# Antibody designs against an Iodobacter acyl carrier protein

A tyrosine on a helix of the Iodobacter acyl carrier protein sits at the centre of this binding site, between a cluster of acidic residues and the target's N-terminal helix. The binder is an antibody Fv. All structures and binding effects here come from a model's predictions, not from measurement.

Target sequence: MSTNSRQESSIRALLAYCLGCDEQNISPEADLVNQLYADSLDLLDLAMALHDEFNIELTIDDMLKIKKVGDLYQVVQDKIGAETLSEQGAI

Starting design: VH: QVQLQQSGAELVKPGASVKLSCKASGYTFASYAINWVRQRPEQGLEWIGWIKARKGYIQYNEKFKGKATLTTDTSSSTAYMQLSRLTSEDSAVYFCARGSTPFYYHYWGQGTLVTVSA VL: DIVMTQSPATLSVTPGDRVSLSCRASQSDVRFLHWYQQKSHESPRLLIKYTSTLESGIPSRFSGSGSGSDFTLSINSVEPEDVGVYYCQNYDGGTITFGAGTKLELK

Predicted structure:
């Protein structure tokens, strides 16, 4: 399984954890607010979980890009890629 | 510092119920789930379930549905587990634990020994 | 449900030995595999996350490897303080499963 697939699997698990839903039923096309029913506190919890797991911070500009689960995958991938490769490459 | 302080040892008779507590400090209680783990004598660790105080999200290991009931009191930052209809098979140390995510646990309580004896 | 099988059940060692502890999952393609140490009368301590990533503060003599359904915790040179029980743990679909543990003891 590719690195991107591992990241997406972790993100689905974090979504399920933060939203109280079944990670097996989360599609990339699912709308965070209208289909998964995330409110602002859920999104705060998610941002904290992503920070703790991936060492990333979501900005307001990042949040504006995110409507569907697929958008979340892309934003997280973009913020991890350069940071993770630089840090883990030294190990 | 994240700390999980568990209630003291319990000695109970078969058929009784017991309610164990796990008092959390050093973090935003509502934002993280508290997990419960059983360790029977000479046996390994068994995951019981977790509860997240924000919105009361709960997940149980199917094996423990009907045996364990998880609750929280956000005002005291305390998670609770009630064990019902105790038998000798329920004699164990019970841990509470928390991680930054649901995947693994950095922080553990000290454990509570429950002894069920006729 | 996933079963995590650890072997051996007990391993008797001399300080300085190189040892390997096995964890086998009943399903393939396990992605969330972690290792814990539990010393006598203590709570478990996280050692390794995601198969091979050493947790902060854990000595470098510990390492992890494996993929699919077969995973290994290695201790390059055992020290007396390493006595205890070692558990593997899986996360899958919101469910946590532990192995039965391997007890590491001194001869």

Antibody residues carry the prefix VH or VL and are numbered sequentially along each chain; unprefixed residues belong to the target. Each design mutates the reference, meaning the best design so far.

1. VH A33 rests against the central tyrosine, Y17, and hydrogen-bonds to it through its backbone, while VL G93 grazes E23 and Q24. Do VH A33T and VL G93S hold the target more firmly than the reference does? No, the predicted hold is weaker. The threonine still touches Y17, but the backbone bond disappears, as does VH W50's contact with that ring. The serine changes little, so a branched side chain crowding Y17 is the likelier cause.

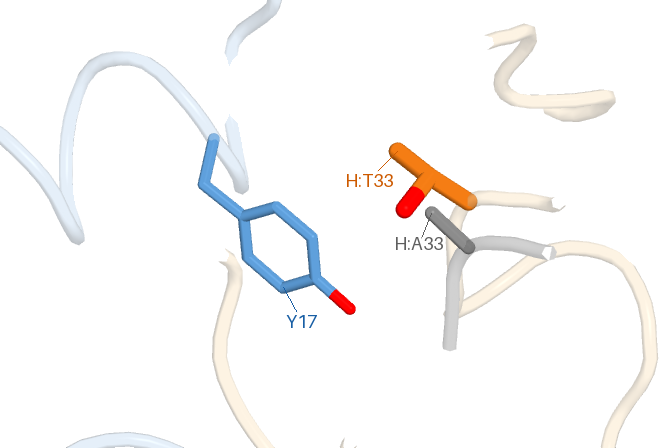
VH A33T beside Y17, with the old side chain gray, the new one orange and target residues blue. In every panel, a dashed line is a polar contact in that particular model; only those that persist from model to model count as bonds in the text.

2. VH Y105 has no steady target contact, and VL F32 brushes S9 and S10. Do VH Y105L and VL F32Y weaken binding? No, they are predicted to strengthen it, and this becomes the reference. The new hydroxyl of VL Y32 bonds to S10, while VL R31 trades its bond to S9 for packing on R6. The hydroxyl may help, though an indirect effect of the leucine, which stays off the target, remains possible.

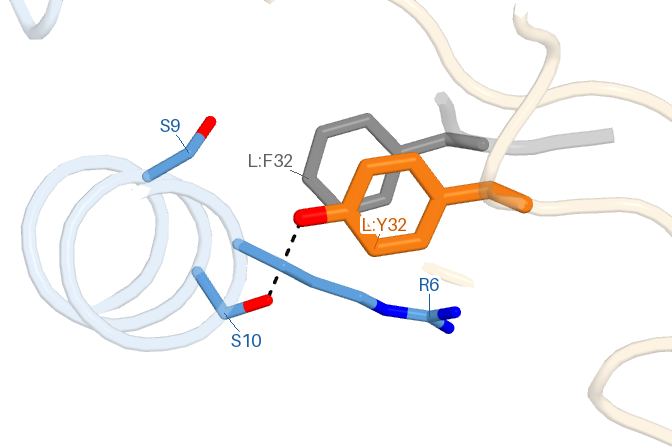
VL F32Y near R6, S9 and S10.

3. VH K55 forms salt bridges with D39 and D42, and VL Y32 bonds to S10. Claim: VH K55H with VL Y32S binds better than the reference. Agree or disagree? Disagree; predicted binding is about equal, and the reference stands. The serine loses touch with the target. The histidine lies against L19 and bonds to D42, while VH R54 shifts its salt bridging from D45 to D39 and D42, perhaps compensating for the lysine.

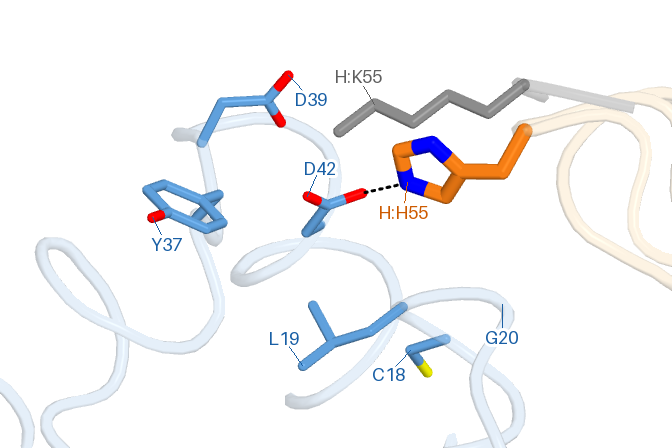
VH K55H near L19, D39 and D42.

4. VH K55 pairs with D39 and D42, and VH P102, in CDR-H3, nestles against L14 and Y17. Are VH K55R and VH P102R bad news for binding? Yes, predicted binding suffers greatly. VH R55 keeps the D42 bridge and reaches the backbone of Y37, but VH R102 loses L14, and VH W50 leaves Y17. A long, charged residue on a hydrophobic patch seems more disruptive than exchanging one positive residue for another.

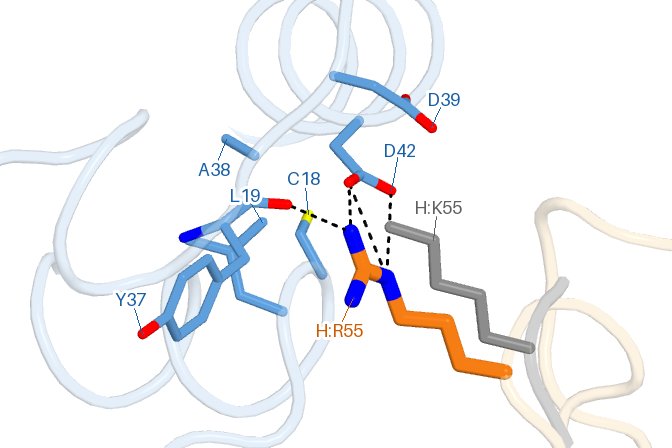
VH K55R near Y37, D39 and D42.

5. VH Y32 now only skims Y17, M48 and D52, and VH T101 lies on L14. Would VH Y32D and VH T101I tighten the reference's grip? No, the modelled grip loosens. The isoleucine adds contact with A49, but the aspartate finds no partner and VH S100 leaves D52. Extra negative charge near an acidic surface may outweigh the added packing.

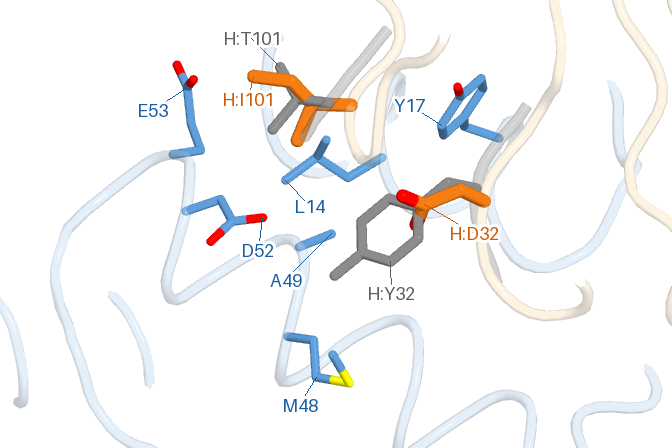
VH T101I and VH Y32D near L14, Y17, M48, A49 and D52.

6. VH Y57 covers L19 and G20 and bonds to the L19 backbone; VL G94 lightly touches E23. Do VH Y57N and VL G94N make a weaker binder? No, computed binding is essentially unchanged, so the reference stays. VH N57 bonds to the Y17 backbone and still meets G20, while VL N94 makes no lasting contact and VL Y91 loses A13 and E23. New packing by VH K52 on Y17 and VH K55 on L19 may balance these losses.

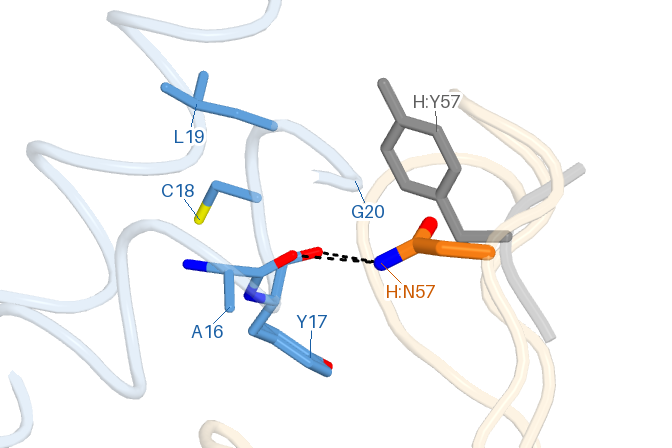
VH Y57N near Y17, L19 and G20.

7. VH T101 and VH P102 both touch L14, and the proline also meets Y17. Claim: VH T101I with VH P102T improves on the reference. Is that so? No, it is predicted to bind far worse. The isoleucine moves to Y17 and A49, VH T102 comes away from the target, and VH S31 loses its bond to D45. Design 5 carries the same isoleucine at less cost, suggesting that the proline's rigid ring holds this loop in place.

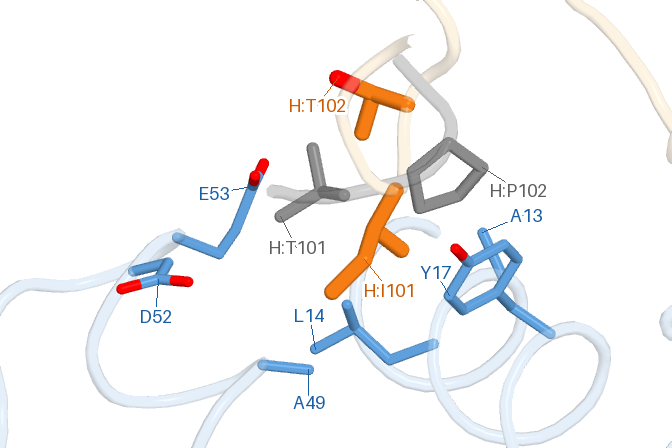
VH T101I and VH P102T near L14, Y17 and A49.

8. VH A33 touches Y17 and bonds to it through its backbone, and VL R31 lies against R6. Do VH A33G and VL R31Q spell trouble? No, predicted binding rises, and both enter the reference. Glycine keeps the bond to Y17, while glutamine keeps the R6 packing and adds a backbone hydrogen bond there. More room for Y17 and relief of repulsion between the arginines are both plausible explanations.

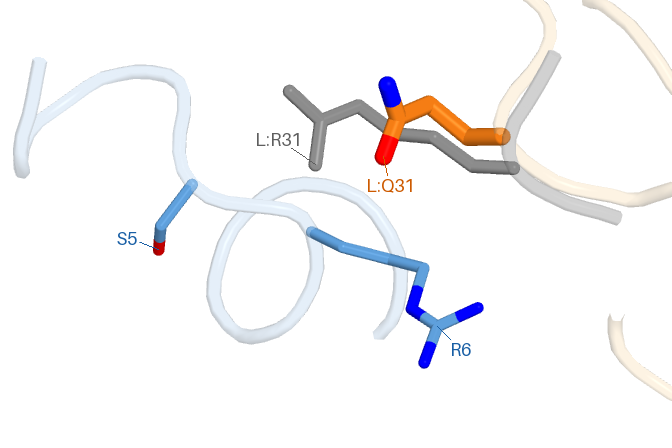
VL R31Q near S5 and R6.

9. VL Q31 packs against R6 and makes a backbone bond with it, while VL G93 grazes E23. Is the target held more firmly with VL Q31Y and VL G93N? Yes, in the prediction, making this the new reference. The tyrosine gives up the bond but stays against R6, and the asparagine reaches Q24. Aromatic rings pair well with arginine, though the gain could come from either mutation.

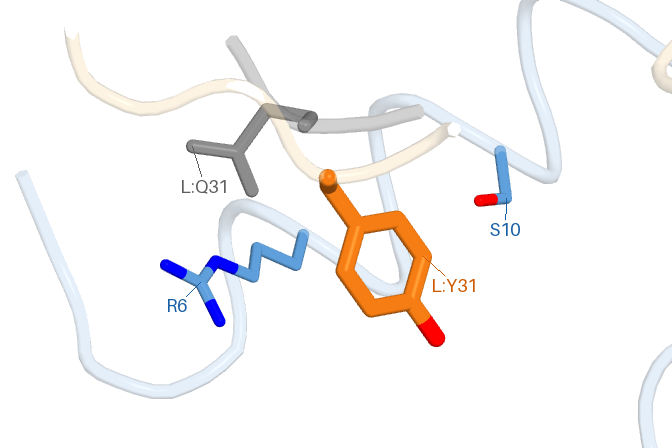
VL Q31Y near R6 and S10.

10. VL Y31 rests on R6, and VL Y91 touches A13 and bonds to E23. Do VL Y31D and VL Y91F weaken the binder? Yes, it is predicted to be weaker. The aspartate gains a salt bridge with R6, while the phenylalanine keeps A13 but has no hydroxyl for E23. An exposed salt bridge may be poor repayment for the lost ring and hydrogen bond.

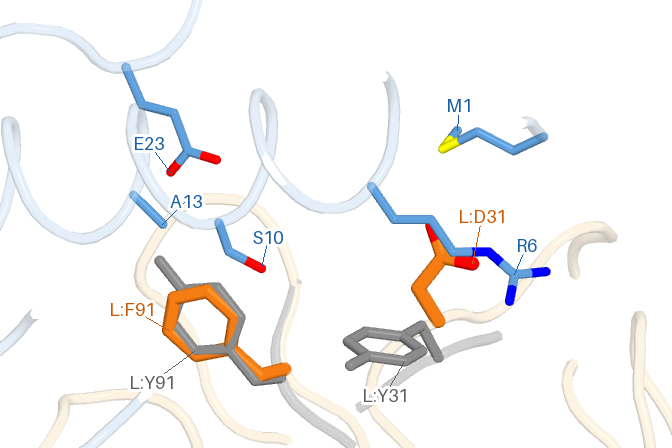
VL Y31D and VL Y91F near R6, A13 and E23.

11. VH K55 bridges to D39 and D42, and VH S100 sits against D52. Claim: VH K55F with VH S100Y is the better binder. Agree or disagree? Disagree; the modelled binding is much worse. The phenylalanine hardly reaches D42, and the tyrosine adds no partner beyond D52. Unlike histidine in design 3, phenylalanine cannot hydrogen-bond to the aspartates, which may explain the drop, although bulk at VH 100 could contribute.

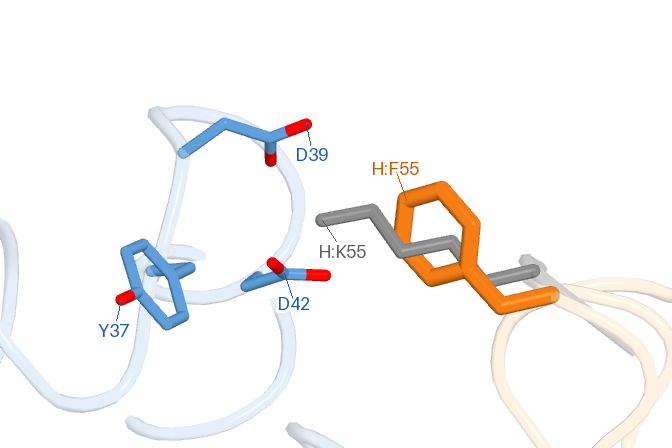
VH K55F near Y37, D39 and D42.

12. VH F103 spans S10, A13, L14 and E53, whereas VL G94 skims E23. Are VH F103V and VL G94E bad news? Yes, predicted binding falls sharply. Valine only brushes A13, VH P102 slips off L14, and VL Y32 loses S10, despite new bonds elsewhere to D52 and E53. Valine is probably too small to fill the space, and the glutamate, hovering near E23, may add repulsion.

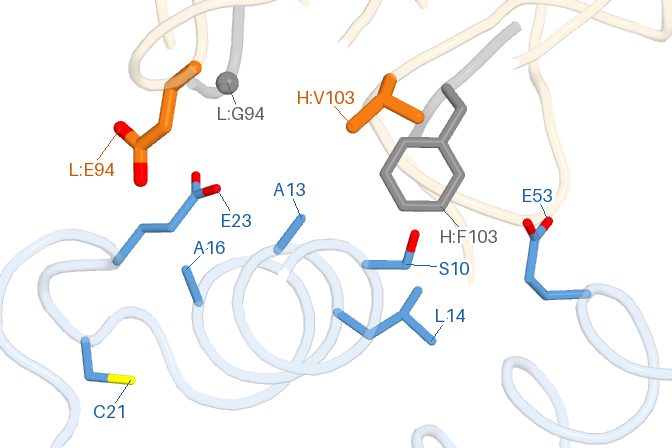
VH F103V and VL G94E near S10, A13, L14, E23 and E53.

13. VH P102 sits on L14 and Y17, and VL Y50 lies against E53 and bonds to it. Do VH P102L and VL Y50F give a firmer hold than the reference? No, a far weaker one is predicted. Leucine touches A13 and Y17 but misses L14, and phenylalanine keeps the E53 contact without the bond. Hydrophobicity alone seems not to replace proline's shape, though the missing hydroxyl may share the blame.

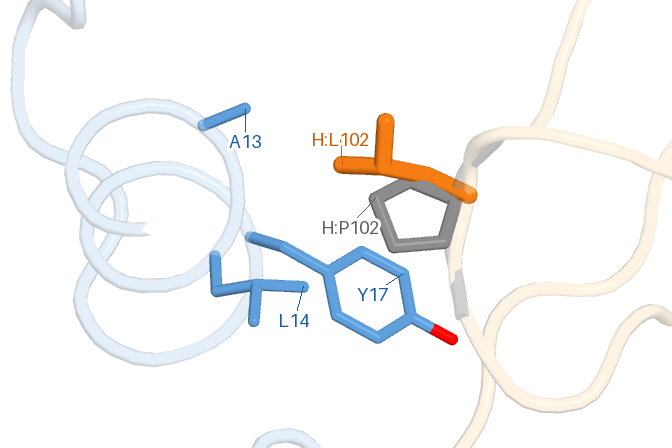
VH P102L near A13, L14 and Y17.

14. VH R54 packs against L41 and forms a salt bridge with D45, while VH P102 meets L14 and Y17. Do VH R54E and VH P102M weaken binding? Yes, the computed loss is large. The glutamate scarcely touches L41, the methionine retains only Y17, and VH T101 leaves E53. Reversing a charge beside the aspartates and uncovering L14 are both likely to hurt.

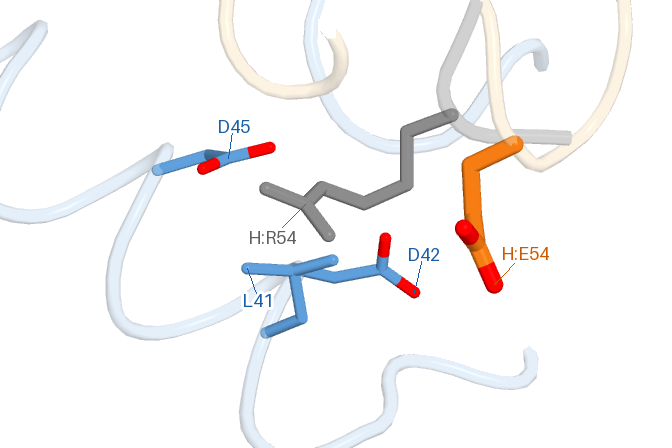
VH R54E near L41, D42 and D45.

15. VL Y32 bonds to S10, and VL Y91 engages A13 and E23. Claim: VL Y32L with VL Y91R outperforms the reference. Does it hold? No, the variant is predicted to bind worse. Arginine forms a salt bridge with E23 but abandons A13, and leucine has no steady contact. The tyrosines probably fit better by offering both a ring and a hydroxyl.

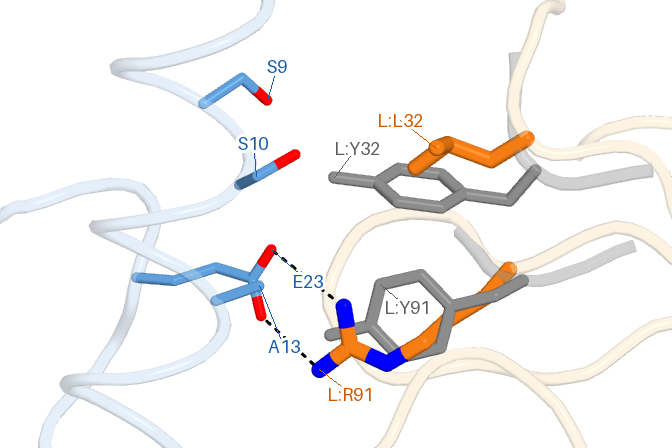
VL Y91R and VL Y32L near S10, A13 and E23.

16. VH Y32 loosely borders Y17, M48 and D52, and VH R54 engages L41 and D45. Are VH Y32N and VH R54G bad for binding? Yes, modelled binding suffers. Asparagine just grazes Y17, glycine makes no lasting contact, and VH T101 again leaves E53. Losing the arginine's packing and charge is the likelier cause.

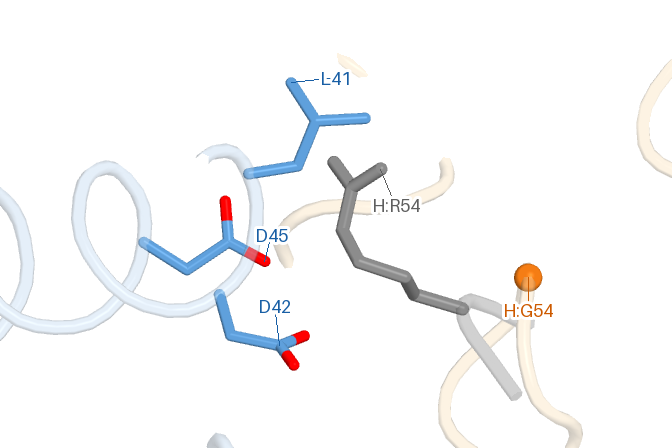
VH R54G near L41, D42 and D45.

17. VH S31 bonds to D45, and VH Y57 covers L19 and G20 while bonding to the L19 backbone. Do VH S31D and VH Y57I bind the target more firmly? No, about as firmly by prediction, and the reference is kept. The aspartate touches M48 but sits near the like-charged D45, and isoleucine lies across C18, L19 and G20 without a hydrogen bond. The new packing may offset the poorer electrostatics.

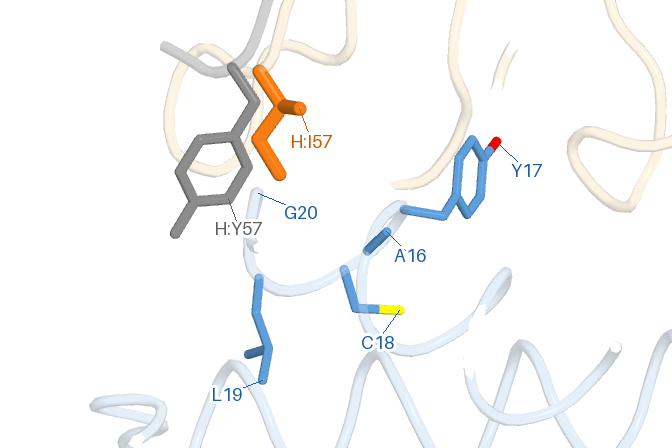
VH Y57I near C18, L19 and G20.

The best design overall is design 9, predicted to bind far better than the start through a confidently modelled interface. It carries VH A33G and Y105L, and VL R31Y, F32Y and G93N.

Final design: VH: QVQLQQSGAELVKPGASVKLSCKASGYTFASYGINWVRQRPEQGLEWIGWIKARKGYIQYNEKFKGKATLTTDTSSSTAYMQLSRLTSEDSAVYFCARGSTPFYLHYWGQGTLVTVSA VL: DIVMTQSPATLSVTPGDRVSLSCRASQSDVYYLHWYQQKSHESPRLLIKYTSTLESGIPSRFSGSGSGSDFTLSINSVEPEDVGVYYCQNYDNGTITFGAGTKLELK

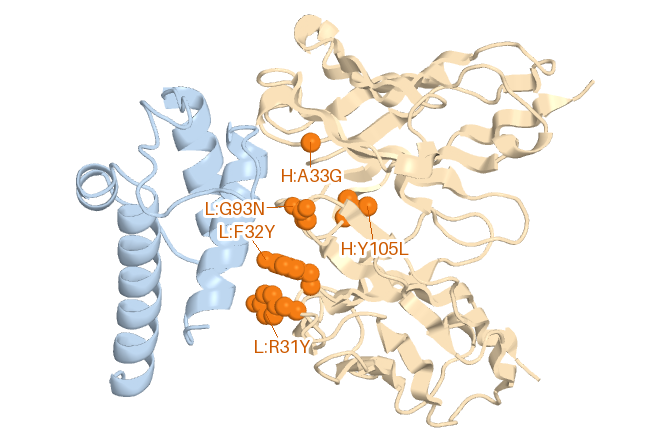
The final complex, with the target pale blue, the binder pale orange and side chains that differ from the start as orange spheres.

Because every design pairs mutations, the preferences at single positions are inferences. At the centre, the predictions favor proline at VH 102 against L14 and Y17, a large aromatic at VH 103 over A13 and L14, and a tiny residue at VH 33 whose backbone can reach Y17, with VH W50 alongside. Facing D39, D42 and D45, they favor positive or hydrogen-bond-donating side chains at VH 52, 54 and 55. Around the rim, they favor tyrosines: VL 31 on R6, VL 32 at S10, VL 50 at E53 and VL 91 at A13 and E23, with asparagine at VL 93 reaching Q24. VH 57 appears tolerant of change.

The predictions argue against replacing the CDR-H3 proline, shrinking the phenylalanine next to it, crowding Y17, removing the positive charge at VH 54, or trading a rim tyrosine for a salt bridge.